# Shaping a minibinder for a cyclic diguanosine monophosphate-binding protein

The target was a bacterial cyclic diguanosine monophosphate-binding protein.

Target sequence: MKHRRFRRIPFEAEVTLNVNDQVVAGELLDVAMKGALVGTEKELDLGQGDQCSLSITLPGTPILLDFQAELIHKEEHHYGFKFVSENLATLTHLRKLIELNTGDAEATRSELTEWLGN

Starting minibinder: MSVAERRVEEFFRNVGESISPEAFPYAIFFYLSDPPILRELLREEFGLTREERREFVRVAKERLREYLQ

A model of the two together, with the target as the first chain:
Amino acid sequence: MKHRRFRRIPFEAEVTLNVNDQVVAGELLDVAMKGALVGTEKELDLGQGDQCSLSITLPGTPILLDFQAELIHKEEHHYGFKFVSENLATLTHLRKLIELNTGDAEATRSELTEWLGN
Amino acid sequence: MSVAERRVEEFFRNVGESISPEAFPYAIFFYLSDPPILRELLREEFGLTREERREFVRVAKERLREYLQ
């Protein structure tokens, strides 16, 4: 349930899209098991139903979450993608990325403090 | 400075350059506490032995404690 005063951790993951051999940088605006909302500075040459490669980078690491994705809607420079395929390692990392991206800052701070105390 | 200590310094720097100060300690925690991510971070491309990998985690955890004080 979304909380009325929930403060989220501003985890700002970068996205790279490969659209018809054009590499476009974007930012992860939201993510779920089924897909992602991506923002870009440039308009994508991509229509609804078209597929592209989508990579999410865990910031500060060489770890990539790689997907084949389908554009399901766009509004200005916000693009909603459905994940079509990915490998098992990507799925494992995706679950953790979602936890971080939706995590309650206060609850996560408590977990961090307890983890450090051990 | 040990190999593990140099790698921790590089890791903290890379994350810090990529993530806001508010999110930084949570990202470090997230990466160090998730076995699949940690395993991938510490693959042989970082040049760490098994013992050095354990030292990496110990040093990183201590640095994070210091950061949060």
């Amino acid at each position: 349930m979304k909380h009325r005063r929930f403060r989220r951790i501003p985890f700002e993951a970068e996205v790279t899209l490969n659209v018809n051999d054009q590499v476009v940088a974007g930012e992860l605006l939201d993510v779920a098991m089924k897909g992602a909302l991506v923002g870009t500075e440039k308009e994508l040459d991509l229509g609804q139903g078209d597929q592209c490669s989508l990579s999410i980078t865990l910031p500060g690491t060489p770890i990539l979450l790689d997907f084949q994705a389908e554009l399901i809607h766009k509004e200005e420079h916000h693009y909603g993608f459905k994940f079509v395929s990915e490998n098992l390692a990507t799925l494992t990392h995706l679950r953790k990325l979602i936890e971080l991206n939706t995590g309650d800052a206060e609850a996560t701070r408590s977990e961090l403090t307890e983890w450090l105390g051990n | 400075m040990s190999v593990a200590e140099r790698r921790v310094e590089e890791f903290f720097r890379n994350v810090g350059e990529s993530i806001s100060p508010e999110a930084f300690p949570y990202a470090i925690f997230f990466y160090l506490s998730d076995p699949p991510i940690l395993r991938e971070l510490l693959r042989e491309e970082f040049g760490l032995t098994r013992e050095e990998r354990r030292e990496f985690v110990r040093v990183a955890k201590e640095r994070l404690r210091e950061y949060l004080q």

All structures and binding outcomes here were computed predictions, not measurements.

## The binder's second helix and its neighbours

The first design combined A23K, Y26E and A27M in the binder's second helix. Ala23 had touched target Pro10, Ala27 target Phe11, and Tyr26 target Ile9, Thr108, Arg109 and Leu112. Predicted affinity stood about level with that of the start, which remained the reference, the best design so far. All the new side chains reached target Leu100, and Glu26 formed a salt bridge with target Arg109. Losses elsewhere, including binder Glu22's salt bridge to target Arg7, may have offset these gains.

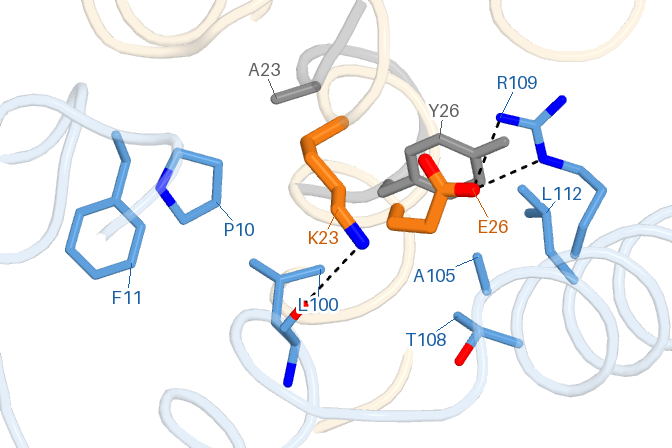
Y26E and A23K, with old side chains in gray, new ones in orange, and target residues including Pro10, Leu100 and Arg109 in blue. Each close-up shows one of several predicted models, with close polar atoms joined by dashes; the text follows the consensus of the predictions, so the two can differ.

Next came Y26F, F29V and F30Y. Beyond Tyr26's patch, Phe29 had rested against target Thr108, Glu111, Leu112 and Trp115, and Phe30 against target Lys96 and Leu100. The replacements left a weaker predicted binder. Phe26 lost target Ile9, Val29 kept only Leu112 and Trp115, and Tyr30 traded Leu100 for a hydrogen bond to target His93. Thinner packing was a plausible cause.

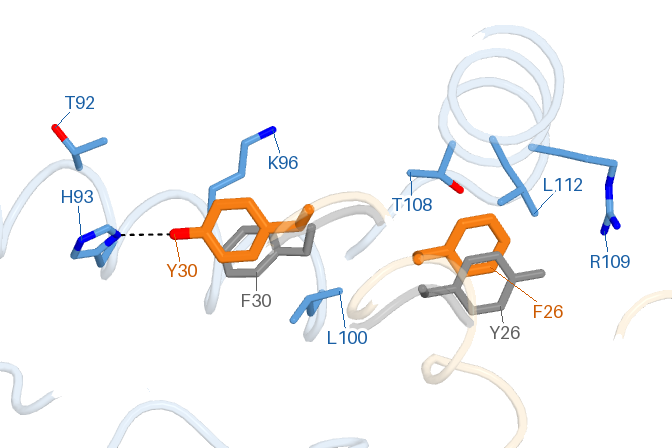
Y26F and F30Y near target His93, Lys96, Arg109 and Leu112.

F11L changed a first-helix residue with no lasting target contact, while P36E replaced a third-helix proline lying against target Thr92. This variant was predicted to bind about as well as the reference and was not kept. Binder Leu11 found no partner and Glu36 only grazed target Thr92 and His93, suggesting that both positions were peripheral.

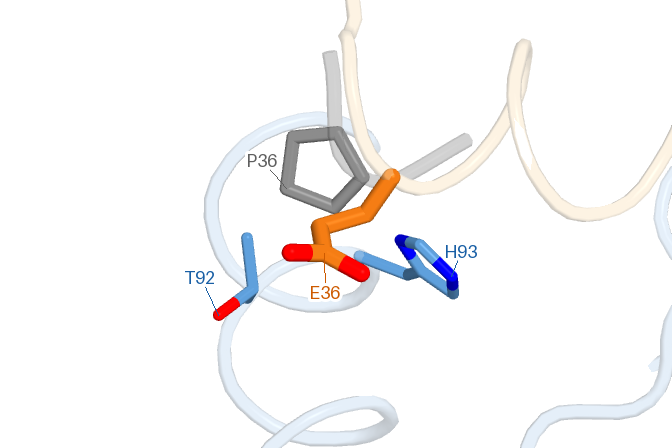
P36E beside target Thr92 and His93.

Y26E was then paired with E45V. Tyr26 had stretched from target Ile9 to Leu112, whereas Glu45, in the third helix, had no consistent partner. Computed affinity rose above the reference's, and this design became the new reference. Glu26 touched target Thr108 and formed a salt bridge with Arg109, while Val45 settled against target Pro62. The charge pair, the nonpolar contact with the proline ring, or both could have helped.

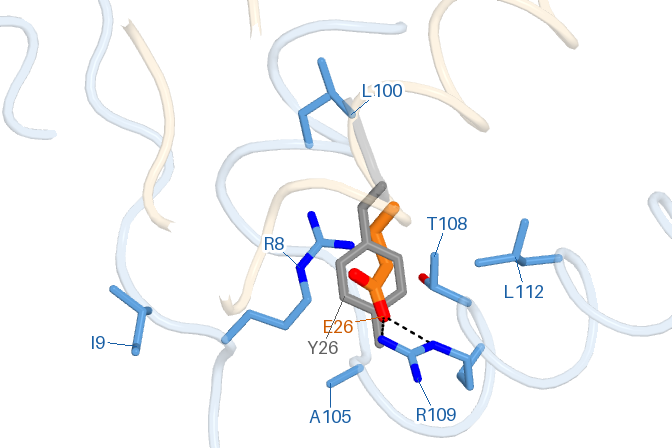
Y26E with target Thr108, Arg109 and Leu112.

## The first loop and the patch around target Phe11 and Leu100

I19V shortened a binder loop residue that had touched target Phe11 and Pro59, and A23K lengthened one that now only brushed target Ile9. The pair made a stronger predicted binder and was carried forward. Val19 kept Phe11, while Lys23 lay along target Pro10 and Leu100 and hydrogen-bonded to the latter's backbone. Binder Ser18 and Ser20 gained main-chain hydrogen bonds to target Glu12 and Pro10, respectively. Lysine probably suited this spot because it offers a long carbon chain for packing and a polar tip.

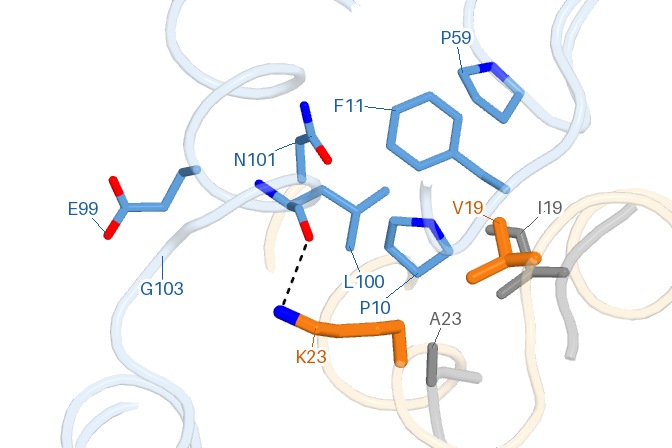
A23K and I19V among target Pro10, Phe11, Pro59 and Leu100.

The following design carried S18G, E22D and F29W. Ser18 had engaged target Glu12 and Pro59, Glu22 had skimmed target Arg109, and Phe29 had covered target Thr108, Glu111, Leu112 and Trp115. The variant was predicted to bind far worse. Trp29 added target Leu100 and Asp22 changed little, but Gly18 nearly let go, and binder Ser20 lost its hold on target Pro10. Glycine's flexibility may have loosened the loop, though the bulky tryptophan could also have contributed.

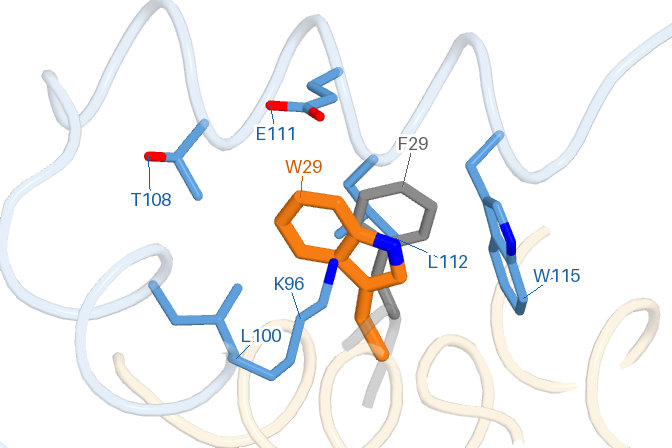
F29W near target Leu100, Glu111, Leu112 and Trp115.

A27M, P36E and R54E came together. Ala27 had touched target Leu100 and Pro36 target Thr92, while Arg54, in the fourth helix, had no regular contact. Modelled affinity stood above that of the reference, and all three were kept. Met27 reached target Phe11, Pro59, Leu97 and Leu100, and binder Asp34 gained a hydrogen bond to target His93. Glu36 made only glancing contact, and Glu54 stayed off the interface. A flexible methionine filling a hydrophobic hollow was an appealing explanation, but it had brought no net gain in the first design, and the added negative charge might also have mattered.

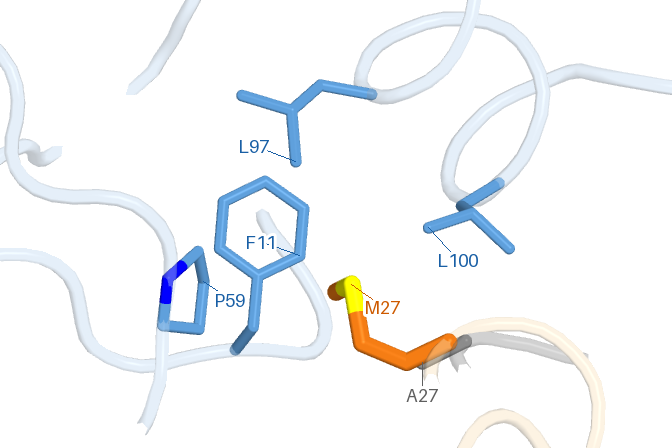
A27M among target Phe11, Pro59, Leu97 and Leu100.

M27L changed the residue in that hollow, and L64F a fourth-helix leucine resting on target Leu112 and Leu116. The replacements left a far weaker predicted binder, with no reliable placement on the target and so no contacts to interpret. Branched leucine or the larger phenylalanine might have fitted poorly, but that remained a guess.

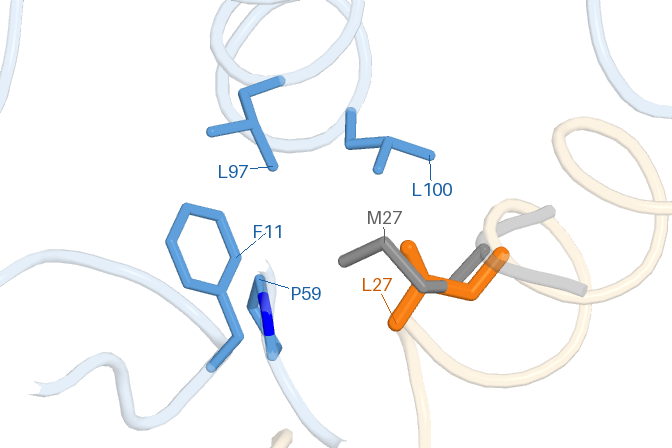
M27L, laid onto the earlier design's pose, with target Phe11, Pro59, Leu97 and Leu100.

N14D accompanied two reversions, E26Y and V45E. Asn14 had touched target Gly60, Glu26 had paired with target Arg109, and Val45 had met target Pro62. This variant was expected to bind far worse. Asp14 kept its contact, but Tyr26 packed without a salt bridge, Glu45 left Pro62, and the backbone bonds to target Pro10 and Glu12 disappeared. The result again suggested that binder Glu26, Val45 or both were useful, without separating them.

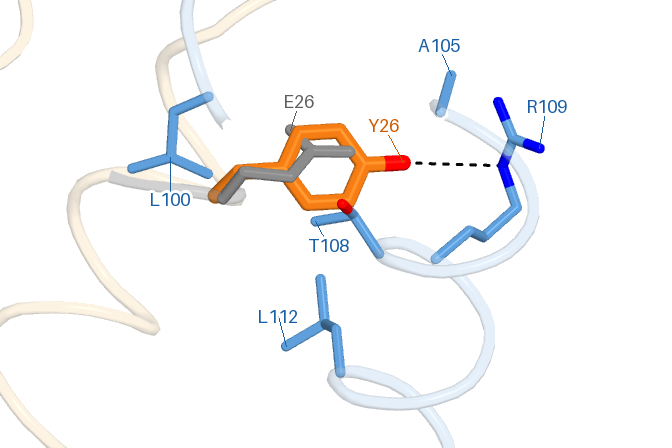
E26Y beside target Leu100, Thr108, Arg109 and Leu112.

S20I replaced the loop serine bonded to target Pro10, and F29I the ring lying on target Glu111, Leu112 and Trp115. Predicted affinity fell below the reference's. Ile20 preserved the main-chain bond but lacked a hydroxyl for the side-chain one, and Ile29 lost target Glu111. Either loss could have accounted for the drop.

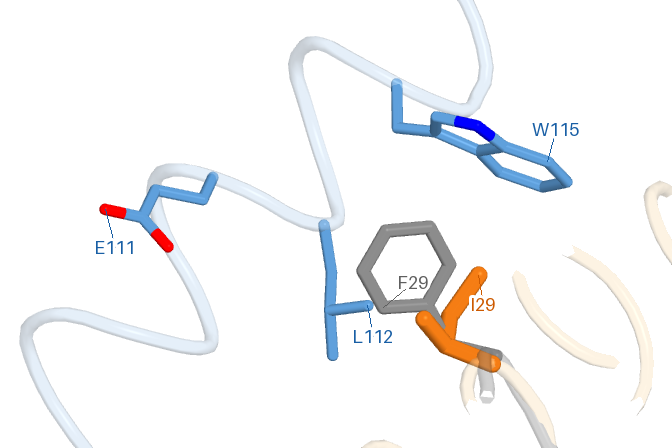
F29I with target Glu111, Leu112 and Trp115.

V19L and K23E altered the valine touching target Phe11 and the lysine spanning target Pro10 and Leu100. They left the binder far weaker in the prediction. Neither new residue held a lasting contact, and the neighbouring main-chain bonds to the target were lost. Glutamate cannot donate a hydrogen bond to a backbone carbonyl as lysine can, and leucine's different branching may also have unsettled the loop.

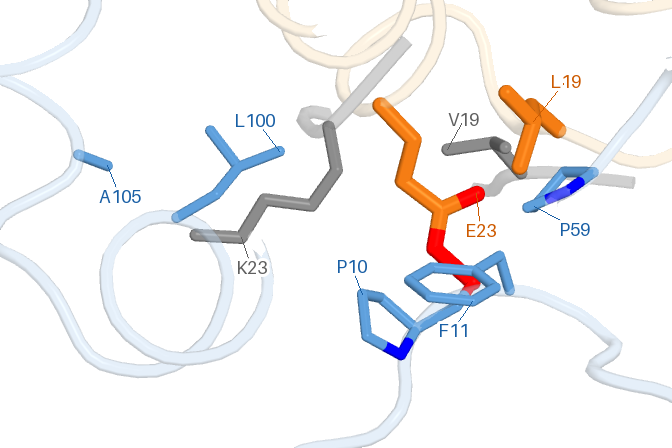
K23E and V19L near target Pro10, Phe11 and Leu100.

## Around target Trp115

F29I appeared again, now with L64M. Phe29 had contacted target Glu111, Leu112 and Trp115, and Leu64 target Leu112 and Leu116. The variant was computed to bind worse. Ile29 kept the same partners, Met64 shifted from target Leu116 to Trp115, and binder Glu26 lost its salt bridge. Both designs containing Ile29 had slipped, hinting that a flat ring suited this surface better, although neither tested it alone.

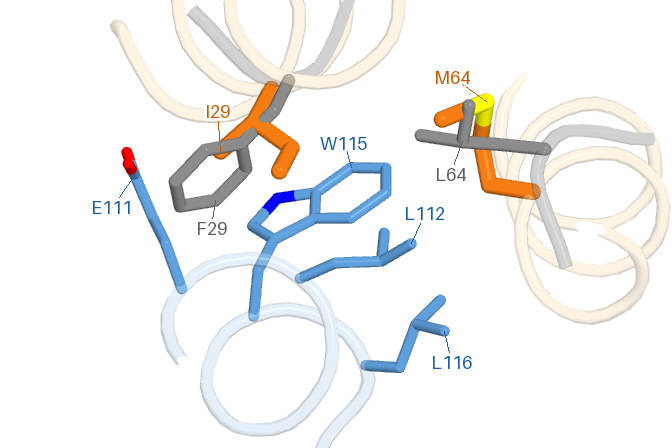
F29I and L64M with target Glu111, Leu112, Trp115 and Leu116.

L32S and K61E changed residues in the second and fourth helices that both leaned on target Trp115, with Lys61 also touching target Leu116. Expected affinity stood far below that of the reference, and the complex could not be modelled with confidence. Leucine and the stem of lysine both offer nonpolar surface to a tryptophan, so shorter polar side chains may have removed that cover.

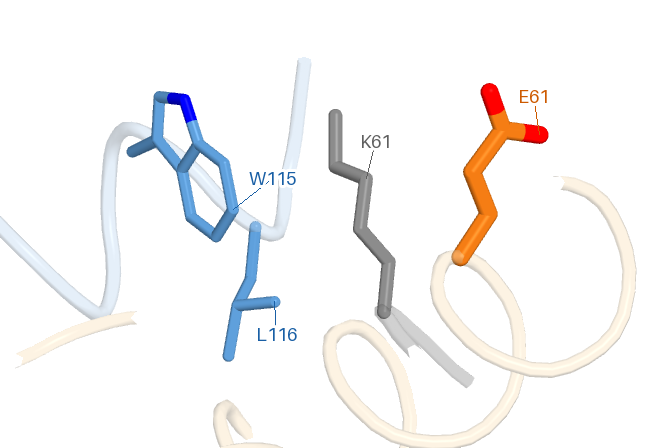
K61E, laid onto the earlier design's pose, beside target Trp115 and Leu116.

## The central contacts and their edges

F30L and S33A trimmed the second helix, where Phe30 had met target His93, Lys96 and Leu97, and Ser33 target Trp115. The result was a weaker predicted binder. Leu30 retained only Lys96, Ala33 scarcely reached Trp115, and binder Asp34 lost its hydrogen bond to target His93. The smaller side chains probably left this stretch underfilled.

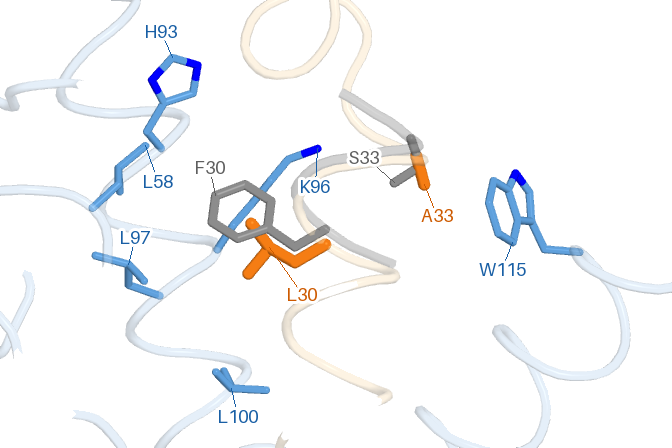
F30L and S33A near target His93, Lys96, Leu97 and Trp115.

E26A replaced the partner of target Arg109, and I37S a third-helix residue nestled against target Leu58 and His93. The variant was predicted to bind far worse. Both new residues made only faint contact, and the backbone bonds to target Pro10 and Glu12 vanished. Giving up a salt bridge and hydrophobic packing together was the likely cost.

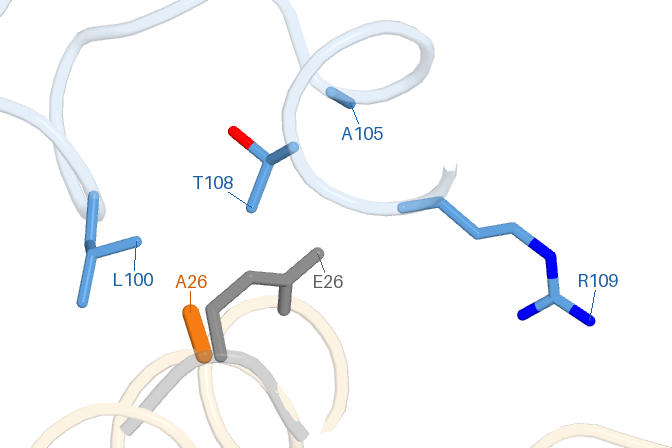
E26A beside target Leu100, Thr108 and Arg109.

K23A and M27A restored the original alanines where Lys23 had bridged target Pro10 and Leu100 and Met27 had filled the hollow by target Phe11. Computed affinity dropped far below the reference's. Ala23 merely brushed target Ile9 and Pro10, and Ala27 reached only Phe11. This suggested that long side chains mattered at one or both positions in this setting.

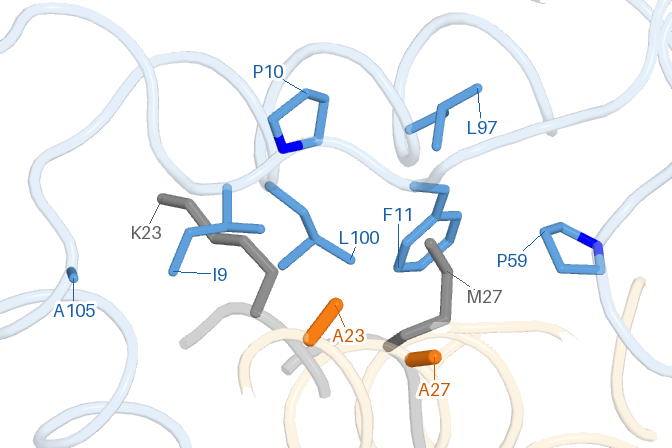
M27A and K23A among target Pro10, Phe11, Pro59, Leu97 and Leu100.

E17N changed a first-helix residue that grazed target Glu12, and F30I the ring against target His93, Lys96 and Leu97. They left a weaker binder in the prediction. Asn17 remained marginal, while Ile30 kept Lys96 but exchanged His93 and Leu97 for target Leu100. As with leucine, losing the ring's broad reach seemed the likelier cause.

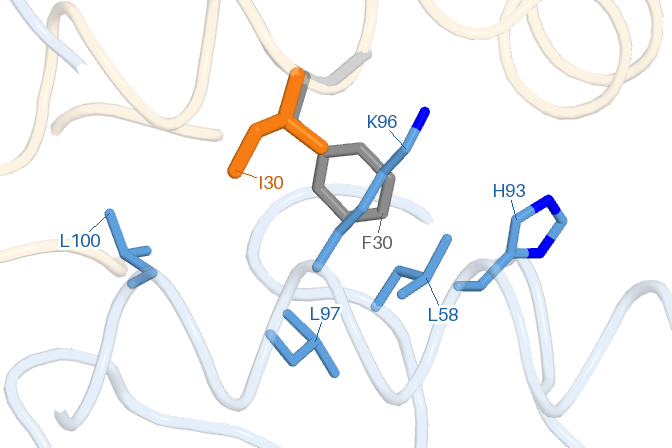
F30I with target His93, Lys96, Leu97 and Leu100.

S18N and L32Y enlarged the serine contacting target Glu12 and Pro59 and the leucine on target Trp115. This variant was expected to bind far worse, and its position on the target was uncertain. Crowding at either site was possible, but there were no dependable contacts to show it.

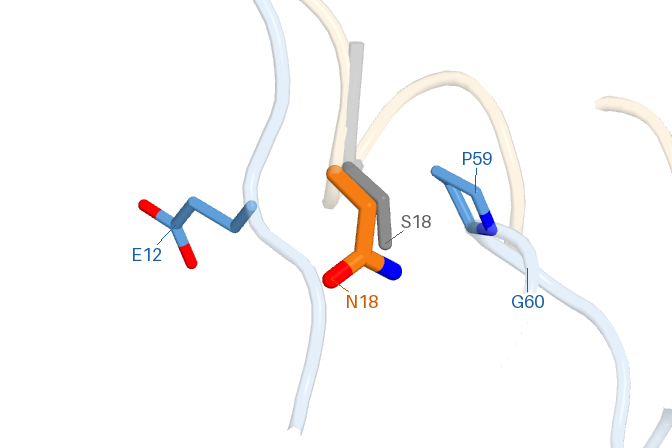
S18N near target Glu12, Pro59 and Gly60.

## The whole interface

The best design was the reference established by A27M, P36E and R54E, which also carried Y26E, E45V, I19V and A23K. It was predicted to bind far better than the start, with a confidently modelled interface.

Final sequence: MSVAERRVEEFFRNVGESVSPEKFPEMIFFYLSDPEILRELLREVFGLTREEREEFVRVAKERLREYLQ

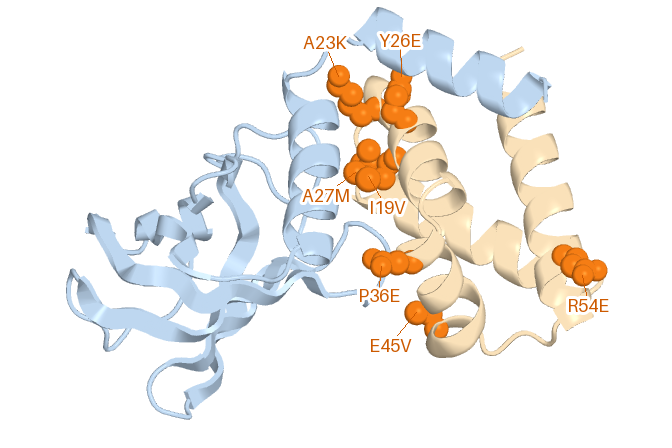
The final complex, with the target in pale blue, the binder in pale orange, and side chains that differ from the start as orange spheres.

The predictions favored a binder whose second helix carried much of the interface: a long hydrogen-bond donor at 23 for target Leu100's backbone, an acid at 26 for target Arg109, and a flexible hydrophobic chain at 27 for the hollow by target Phe11. Context mattered, since Lys23, Glu26 and Met27 together gave no clear gain on the starting sequence, and no replacement was tried alone. Phenylalanine was preferred at binder positions 29 and 30, facing target Trp115 and His93, respectively.

Around that core, the favored binder had Ser18, Val19 and Ser20 fitted along target Pro10 to Glu12, with nonpolar Ile37 and Val45 against target Leu58 and Pro62. Binder Leu32, Lys61 and Leu64 covered target Trp115 and Leu116. The predictions argued against acids at binder positions 23, 45 and 61, against shrinking the central side chains, and against disturbing the loop's backbone pairing or the packing around target Trp115.